Engineer: Which surface of the target does this antibody Fv cover?

Analyst: A largely helical patch, rich in charged and aromatic side chains, on a molybdate transport system regulatory protein from Bacteroidota, or possibly one domain of it. All structures and binding outcomes here are predictions, with no measured affinities behind them.

Engineer: The target sequence is MKKSTVKLKSKLWIEINGIKCFGPGPCTLLELIEETGSISQAAKKMNMSYKKAWEIVSRLNDVTGHQFVLSNTGGEHGGGSHISDKAKEMIRNYQHLQERLQGFLEREEGFIDI

The starting design is VH: QVQLQESGPGLVKPSETLSLTCTVSGGSISSNVYLWGWIRQPPGKGLEWIGSILHDEFPDYNPSLKSRVTISVDTSKNQFSLKMNSMTAADTAVYYCARQSLRFDRRARIPASFVIDYWGQGTLVTVSS VL: QSALTQPPSVSGAPGQRVAISCTGSSANIGDDNDVHWYQQLPRTAPKLLIYGNNQRPSGVPDRFSGSQSGTSASLVITGLQPEDEADYFCQSDDDELIADVFGTGTKVTVL

A model of the two together, with the target as the first chain:
Amino acid sequence: MKKSTVKLKSKLWIEINGIKCFGPGPCTLLELIEETGSISQAAKKMNMSYKKAWEIVSRLNDVTGHQFVLSNTGGEHGGGSHISDKAKEMIRNYQHLQERLQGFLEREEGFIDI
Amino acid sequence: QVQLQESGPGLVKPSETLSLTCTVSGGSISSNVYLWGWIRQPPGKGLEWIGSILHDEFPDYNPSLKSRVTISVDTSKNQFSLKMNSMTAADTAVYYCARQSLRFDRRARIPASFVIDYWGQGTLVTVSS
Amino acid sequence: QSALTQPPSVSGAPGQRVAISCTGSSANIGDDNDVHWYQQLPRTAPKLLIYGNNQRPSGVPDRFSGSQSGTSASLVITGLQPEDEADYFCQSDDDELIADVFGTGTKVTVL
């Protein structure tokens, strides 16, 4: 009989005071804002509405008390945006935790013996 | 006090293009904190979101309508508009313009979310030969 | 077919309690999207009644309350008054459709 291949999957998100505010989507959105200089361009690349992207950033700012996205001076359509040092720290910490979680799960795949 | 008023034709022939305008008074359409949108309601039926726009950049459209809808802004007239081509009888509805604002309350633990806080009066558009 | 389903109608006598369900899915209410409620009095435009699942804007009586659990939400009217006779719509984002979605609407009749 063929031996089954077992993969363990997980979903990691961060809740602050009971409010879900960070996970794979918000992490990717912040990275794309830094790369493109634009919330609207980042949302477009993610196939996400501008409204949703704006809500994600606003939720992060509100629940954390920090500004995650900063506007450049000259705030016309081409003036753009970038992410704060707090946002960069959050991205780094989240990605590190995700890598550690994935490594743990890979080590435990033999626990499910089918 | 912000007020929204729809204007445009009440009757459109099949296959033609609907063009509606919403005039905003008591506030500026150029604000970075509001979304401006269109919603429709067939007679005796429910509400359908058509789309929204932030001032004149990056509209969001209902995917079921996206191929035939354009929302645009004229900041000099403090207006935004809806153009919908290829109208059919199924498009007969009351059309509302609307403003969406971001609501949050840290004390109540309410995360940021856009809600419609002002609606236009609505204008009936009938599609008939 | 709407992504949010409501009963077509509910009724109650003055002073009684009615509840309106809003049934969604894991793509909308169940994906941590807040539910908002709008009241539409006869022959008028809708107006905001409840936002953020359970918050009342200024001017909305405390006999209106909202809640959310799992993929569903509920609007409750206690102490039903004749002026509460209206259509009620829930609303949420849908992350698969990438759209705002409204519920099918519920007519409240005051007997």

Numbering runs sequentially along each chain, not by an antibody scheme. Binder residues are marked heavy or light; the rest are the target's. What does the replacement light D100T do?

Analyst: Light Asp100, in CDR-L3, forms a salt bridge with the target's Lys51. Predicted affinity is far lower with threonine, and no reliable pose emerges. The lost charge pairing probably anchors the complex, so the starting design stays.

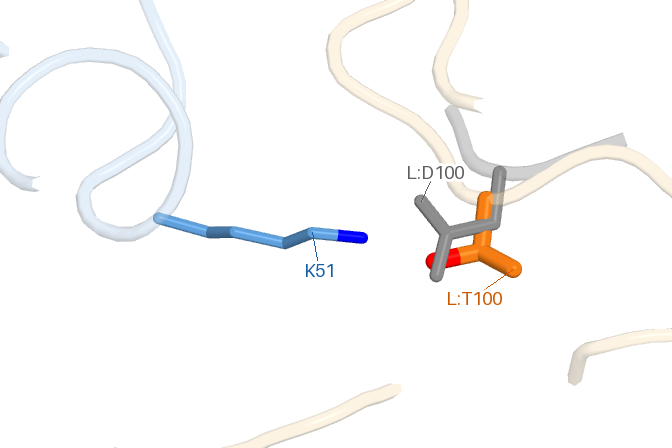
Light D100T laid onto the earlier pose near Lys51, with the old side chain gray, the new one orange and target residues blue. Each close-up shows one of several predicted models, with close polar atoms joined by dashes; the text follows the consensus of the predictions, so the two can differ.

Engineer: What about heavy P111A?

Analyst: This CDR-H3 proline rests against the target's Ile19 and Arg59. The replacement is predicted to boost binding and is kept. Alanine retains only the Arg59 contact, but a small residue without proline's ring may let the loop settle better.

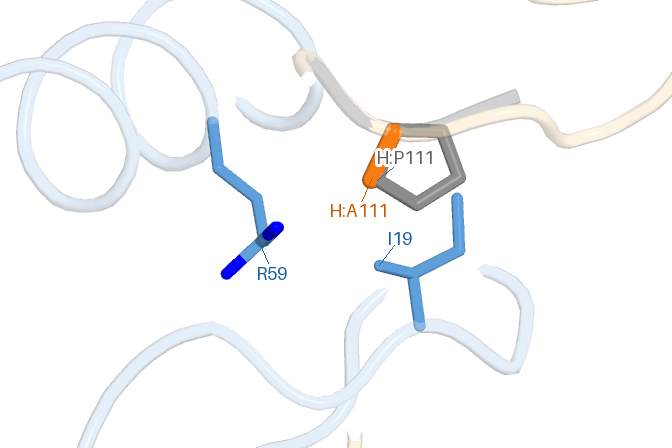
Heavy P111A beside the target's Ile19 and Arg59.

Engineer: And heavy S30N, N32G, F104K and A112V together?

Analyst: In CDR-H1, heavy Ser30 has no lasting contact, while heavy Asn32 touches Trp54 and hydrogen-bonds to it through the backbone. In CDR-H3, heavy Phe104 lies against Asp62, and heavy Ala112 against Ser58 and Arg59, with a backbone bond to the latter.

Predicted affinity is higher, so all four carry forward. Heavy Lys104 forms a salt bridge with Asp62, heavy Val112 keeps just the backbone bond, and neither CDR-H1 replacement holds the target. The pose shifts, trading several hydrogen bonds for contacts with Ser40, Tyr50 and Trp54. Lysine plausibly suits an acid better than phenylalanine does, but no single replacement can take the credit.

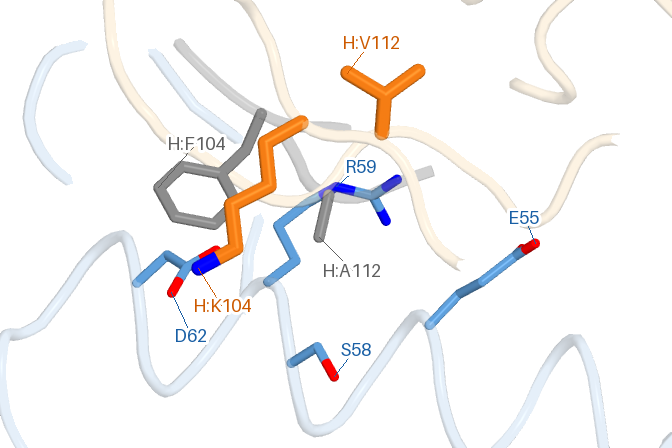
Heavy A112V and F104K with the target's Glu55, Ser58, Arg59 and Asp62.

Engineer: How does heavy F58Y fare?

Analyst: This CDR-H2 phenylalanine now leans on Gln41 and Lys44. Predicted affinity is about unchanged, and the best design so far stands. Tyrosine only grazes Ser40 and Gln41, and heavy Ser113 loses its bond to Glu55. The added hydroxyl seems to offer little.

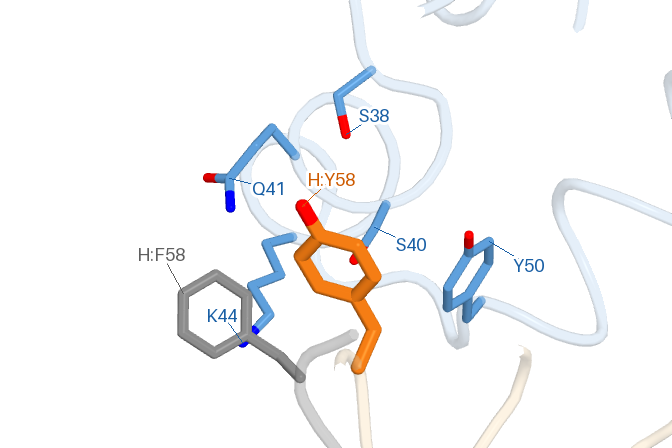
Heavy F58Y near the target's Ser40, Gln41, Lys44 and Tyr50.

Engineer: What of heavy D60E with light D34Y?

Analyst: Heavy Asp60 touches Ser49 and hydrogen-bonds to the Tyr50 backbone; light Asp34 has no stable contact. The pair is predicted to boost binding and joins the design. Heavy Glu60 keeps both interactions and also packs against Tyr50, while light Tyr34 brushes Arg59. The hydrogen bond to Lys52 passes from light Asn33 to the light Asp32 backbone. Glutamate's longer reach may help, though either replacement could be responsible.

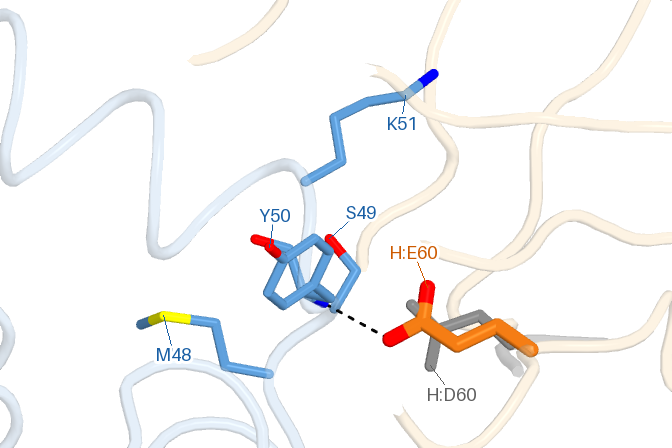
Heavy D60E beside the target's Ser49, Tyr50 and Lys51.

Engineer: Suppose we combine heavy L35I, I110R and F114V with light D93N.

Analyst: Heavy Leu35 contacts Tyr50 and Lys51, and heavy Ile110 covers Arg59, Asp62 and Val63. Heavy Phe114 spans Lys51, Trp54 and Glu55, while light Asp93 forms a salt bridge with Lys51.

Predicted affinity is much lower, and the set is dropped. Heavy Ile35 adds Trp54, but heavy Arg110 keeps only Val63, and both heavy Val114 and light Asn93 lose Lys51. Stripping packing and a counter-charge from that lysine is a likely cause.

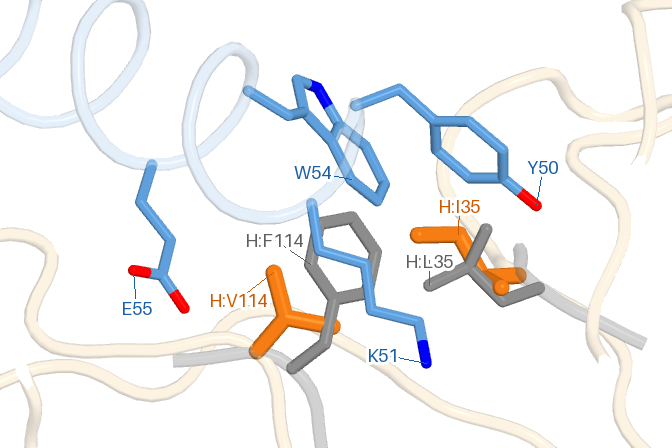
Heavy F114V and L35I around the target's Tyr50, Lys51, Trp54 and Glu55.

Engineer: And heavy V33N with F58Y?

Analyst: Heavy Val33 sits against Trp54, and heavy Phe58 now only skims Gln41 and Lys44. Predicted binding holds level, so neither is adopted. Asparagine still meets Trp54, and tyrosine reaches Ser40, Lys44 and Tyr50. Losing heavy Glu57's bond to Ser40 may offset that gain.

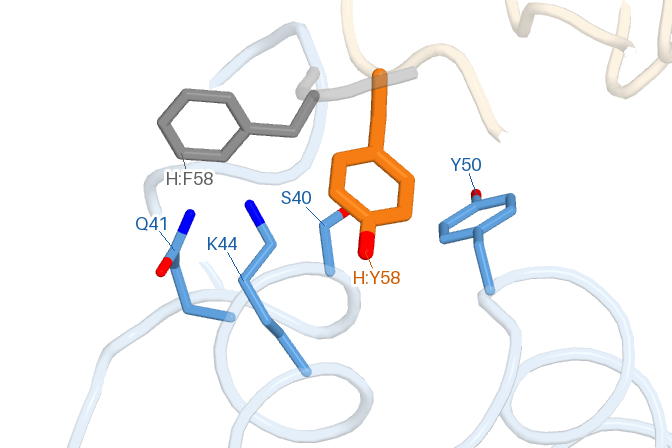
Heavy F58Y with the target's Ser40, Gln41, Lys44 and Tyr50.

Engineer: What if heavy F58Y comes with V115A?

Analyst: Heavy Phe58 has those same faint contacts, and heavy Val115 has no steady ones. Predicted affinity hardly moves, and the design stays put. Tyrosine grazes Lys44 and Tyr50, and alanine remains off the target, so both sites look peripheral.

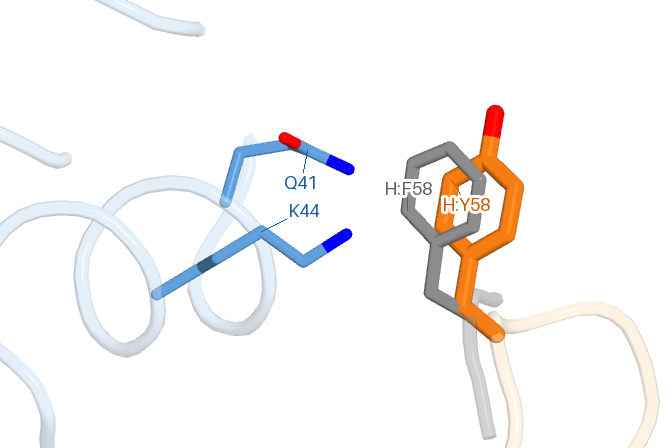
Heavy F58Y near the target's Gln41 and Lys44.

Engineer: How about heavy E57R, I110M and S113K with light D32E?

Analyst: Heavy Glu57 hydrogen-bonds to Ser40, heavy Ser113 to Glu55, and the light Asp32 backbone to Lys52. Heavy Ile110 covers Arg59, Asp62 and Val63.

This round is predicted to diminish binding and is discarded. Heavy Lys113 gains a salt bridge with Glu55, and light Glu32 one with Arg59. However, the pose shifts, heavy Arg57 and Met110 disengage, and heavy Ala111 loses backbone bonds to Arg59 and Asp62. The new charge pairs apparently cannot repay those losses.

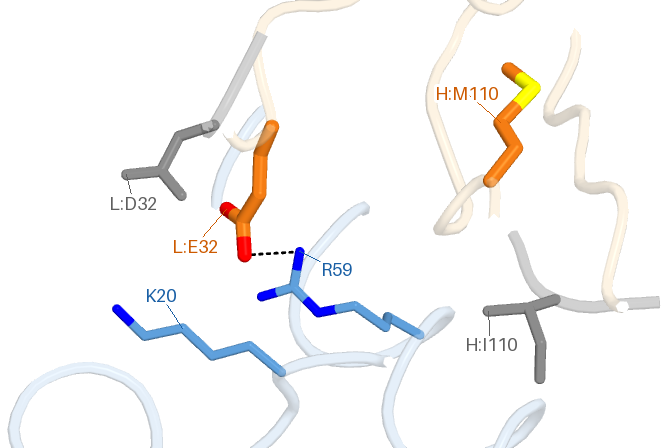
Heavy I110M and light D32E with the target's Lys20 and Arg59, the old binder laid onto the new pose.

Engineer: And heavy F58Y with R107E?

Analyst: Heavy Phe58 skims Gln41 and Lys44, while heavy Arg107 has no lasting partner. Predicted affinity is similar, so nothing carries forward. Tyrosine bonds to the Ser40 backbone and meets Lys44 and Tyr50, contacts whose lack of benefit is unexplained. Heavy Glu107 stays clear, probably making the charge reversal harmless.

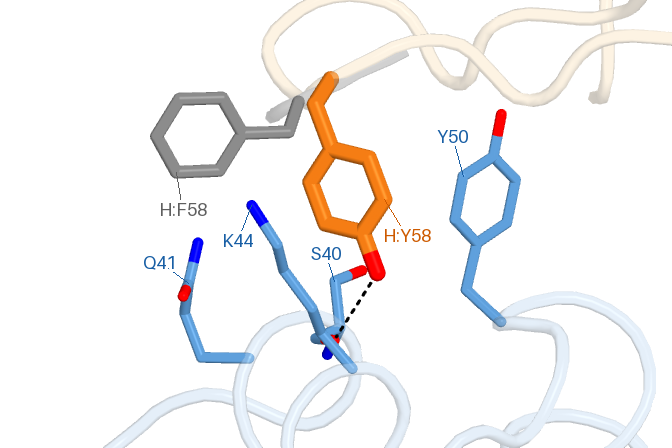
Heavy F58Y among the target's Ser40, Gln41, Lys44 and Tyr50.

Engineer: What do heavy L54S and K104R do?

Analyst: Heavy Leu54 touches Tyr50, and heavy Lys104 pairs with Asp62. They leave predicted binding much the same and are not kept. Serine still touches Tyr50, and arginine preserves the salt bridge, suggesting either positive side chain serves. Heavy His55 gains Tyr50 and Trp54 as heavy Glu57 loses its Ser40 bond.

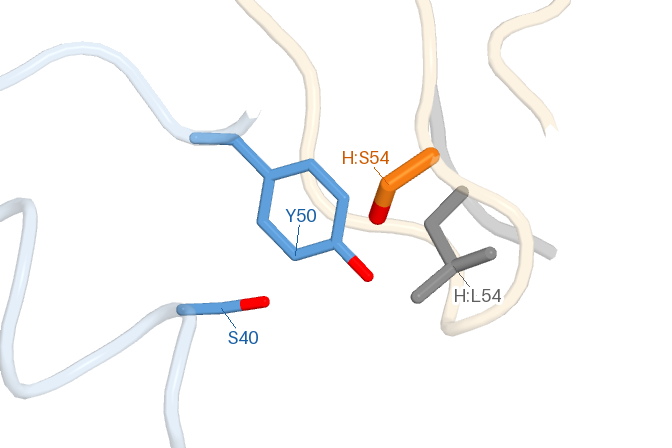
Heavy L54S near the target's Ser40 and Tyr50.

Engineer: Consider heavy F58Q and A111I with light N33E and I98R.

Analyst: Heavy Phe58 grazes Gln41 and Lys44, and light Asn33 grazes Lys52. Heavy Ala111 nestles against Ser58 and Arg59, with backbone bonds to Arg59 and Asp62. Light Ile98 lies on Asn47 and Ser49.

These are predicted to diminish binding sharply and are set aside. Heavy Ile111 loses its hold, and heavy Gln58 only brushes Tyr50. Light Arg98 bonds to Asn47, and light Glu33 pairs with Lys52 but approaches the like-charged Glu55. Isoleucine may be too bulky for alanine's place, though its effect is not isolated.

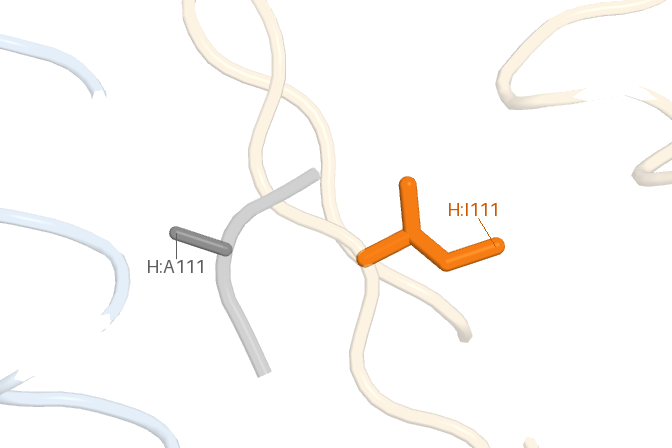
Heavy A111I, the old binder laid onto the new pose, with no target residue close enough to draw.

Engineer: What about heavy L35Q, A111K and S113N with light Y34Q?

Analyst: Heavy Leu35 contacts Tyr50 and Lys51, heavy Ala111 holds Ser58, Arg59 and Asp62, heavy Ser113 bonds to Glu55, and light Tyr34 brushes Arg59.

Predicted affinity is far lower, leaving the best design so far in place. The pose shifts, and heavy Lys111 sits near the positive Lys52 and Arg59. The other replacements make faint contacts or none, and heavy Gln100 loses its bond to Lys51. Repulsion and lost packing probably both contribute.

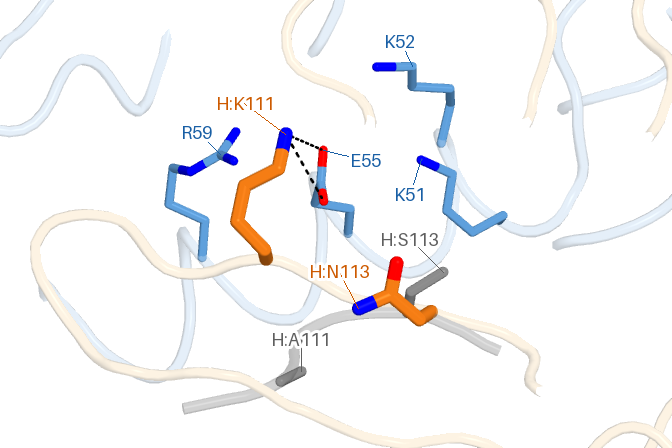
Heavy A111K and S113N with the target's Lys51, Lys52, Glu55 and Arg59, the old binder laid onto the new pose.

Engineer: And heavy L54R, E57D and I110K with light I98V?

Analyst: Heavy Leu54 touches Tyr50, heavy Glu57 bonds to Ser40, heavy Ile110 covers Arg59, Asp62 and Val63, and light Ile98 meets Asn47 and Ser49.

The combination is predicted to diminish binding and is not retained. Heavy Asp57 keeps the bond, heavy Arg54 adds Trp54, and light Val98 adds Met48. Heavy Lys110 reaches Ile19 but loses Asp62 and puts positive charge beside Arg59, a plausible penalty.

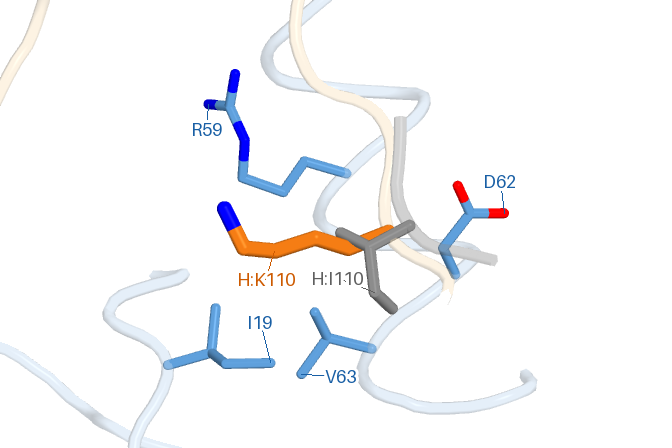
Heavy I110K with the target's Ile19, Arg59, Asp62 and Val63.

Engineer: What does heavy F58Y alone do in this background?

Analyst: Heavy Phe58 still skims Gln41 and Lys44. Predicted affinity is essentially unchanged, so phenylalanine stays. Tyrosine rests on Ser40, and the two rings appear interchangeable.

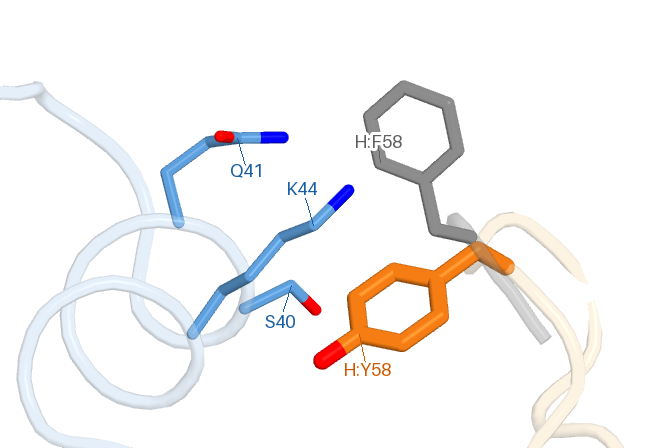
Heavy F58Y beside the target's Ser40, Gln41 and Lys44.

Engineer: Which design is best overall?

Analyst: The one from round five, carrying heavy S30N, N32G, D60E, F104K, P111A and A112V with light D34Y. Its predicted affinity is far higher than the starting design's, and its modelled interface is moderately confident.

The final sequences are VH: QVQLQESGPGLVKPSETLSLTCTVSGGSINSGVYLWGWIRQPPGKGLEWIGSILHDEFPEYNPSLKSRVTISVDTSKNQFSLKMNSMTAADTAVYYCARQSLRKDRRARIAVSFVIDYWGQGTLVTVSS VL: QSALTQPPSVSGAPGQRVAISCTGSSANIGDDNYVHWYQQLPRTAPKLLIYGNNQRPSGVPDRFSGSQSGTSASLVITGLQPEDEADYFCQSDDDELIADVFGTGTKVTVL

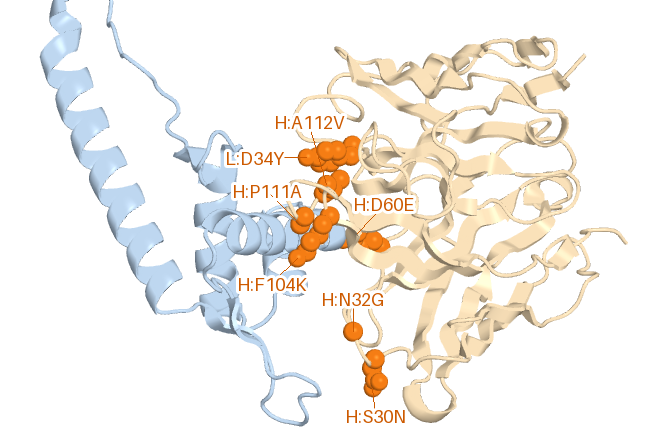
The final complex, target pale blue and binder pale orange, with side chains that differ from the start as orange spheres.

Engineer: So what does this target want from a binder?

Analyst: The predictions favor acids around its lysines: light Asp100 above all, with light Asp93, at Lys51, and light Asp95 at Lys52. They favor hydrophobic packing from heavy Leu35 and Phe114 across Tyr50, Lys51 and Trp54, and from heavy Ile110 over Arg59 to Val63. Heavy position 111 suits a small residue whose backbone can reach the helix. With less certainty, they favor a positive side chain at heavy 104 facing Asp62, and glutamate at heavy 60 by Tyr50.

They argue against removing Lys51's acidic partners and, judging from combined replacements, against bulk at heavy 111 or positive charge at heavy 110 and 111 near Arg59.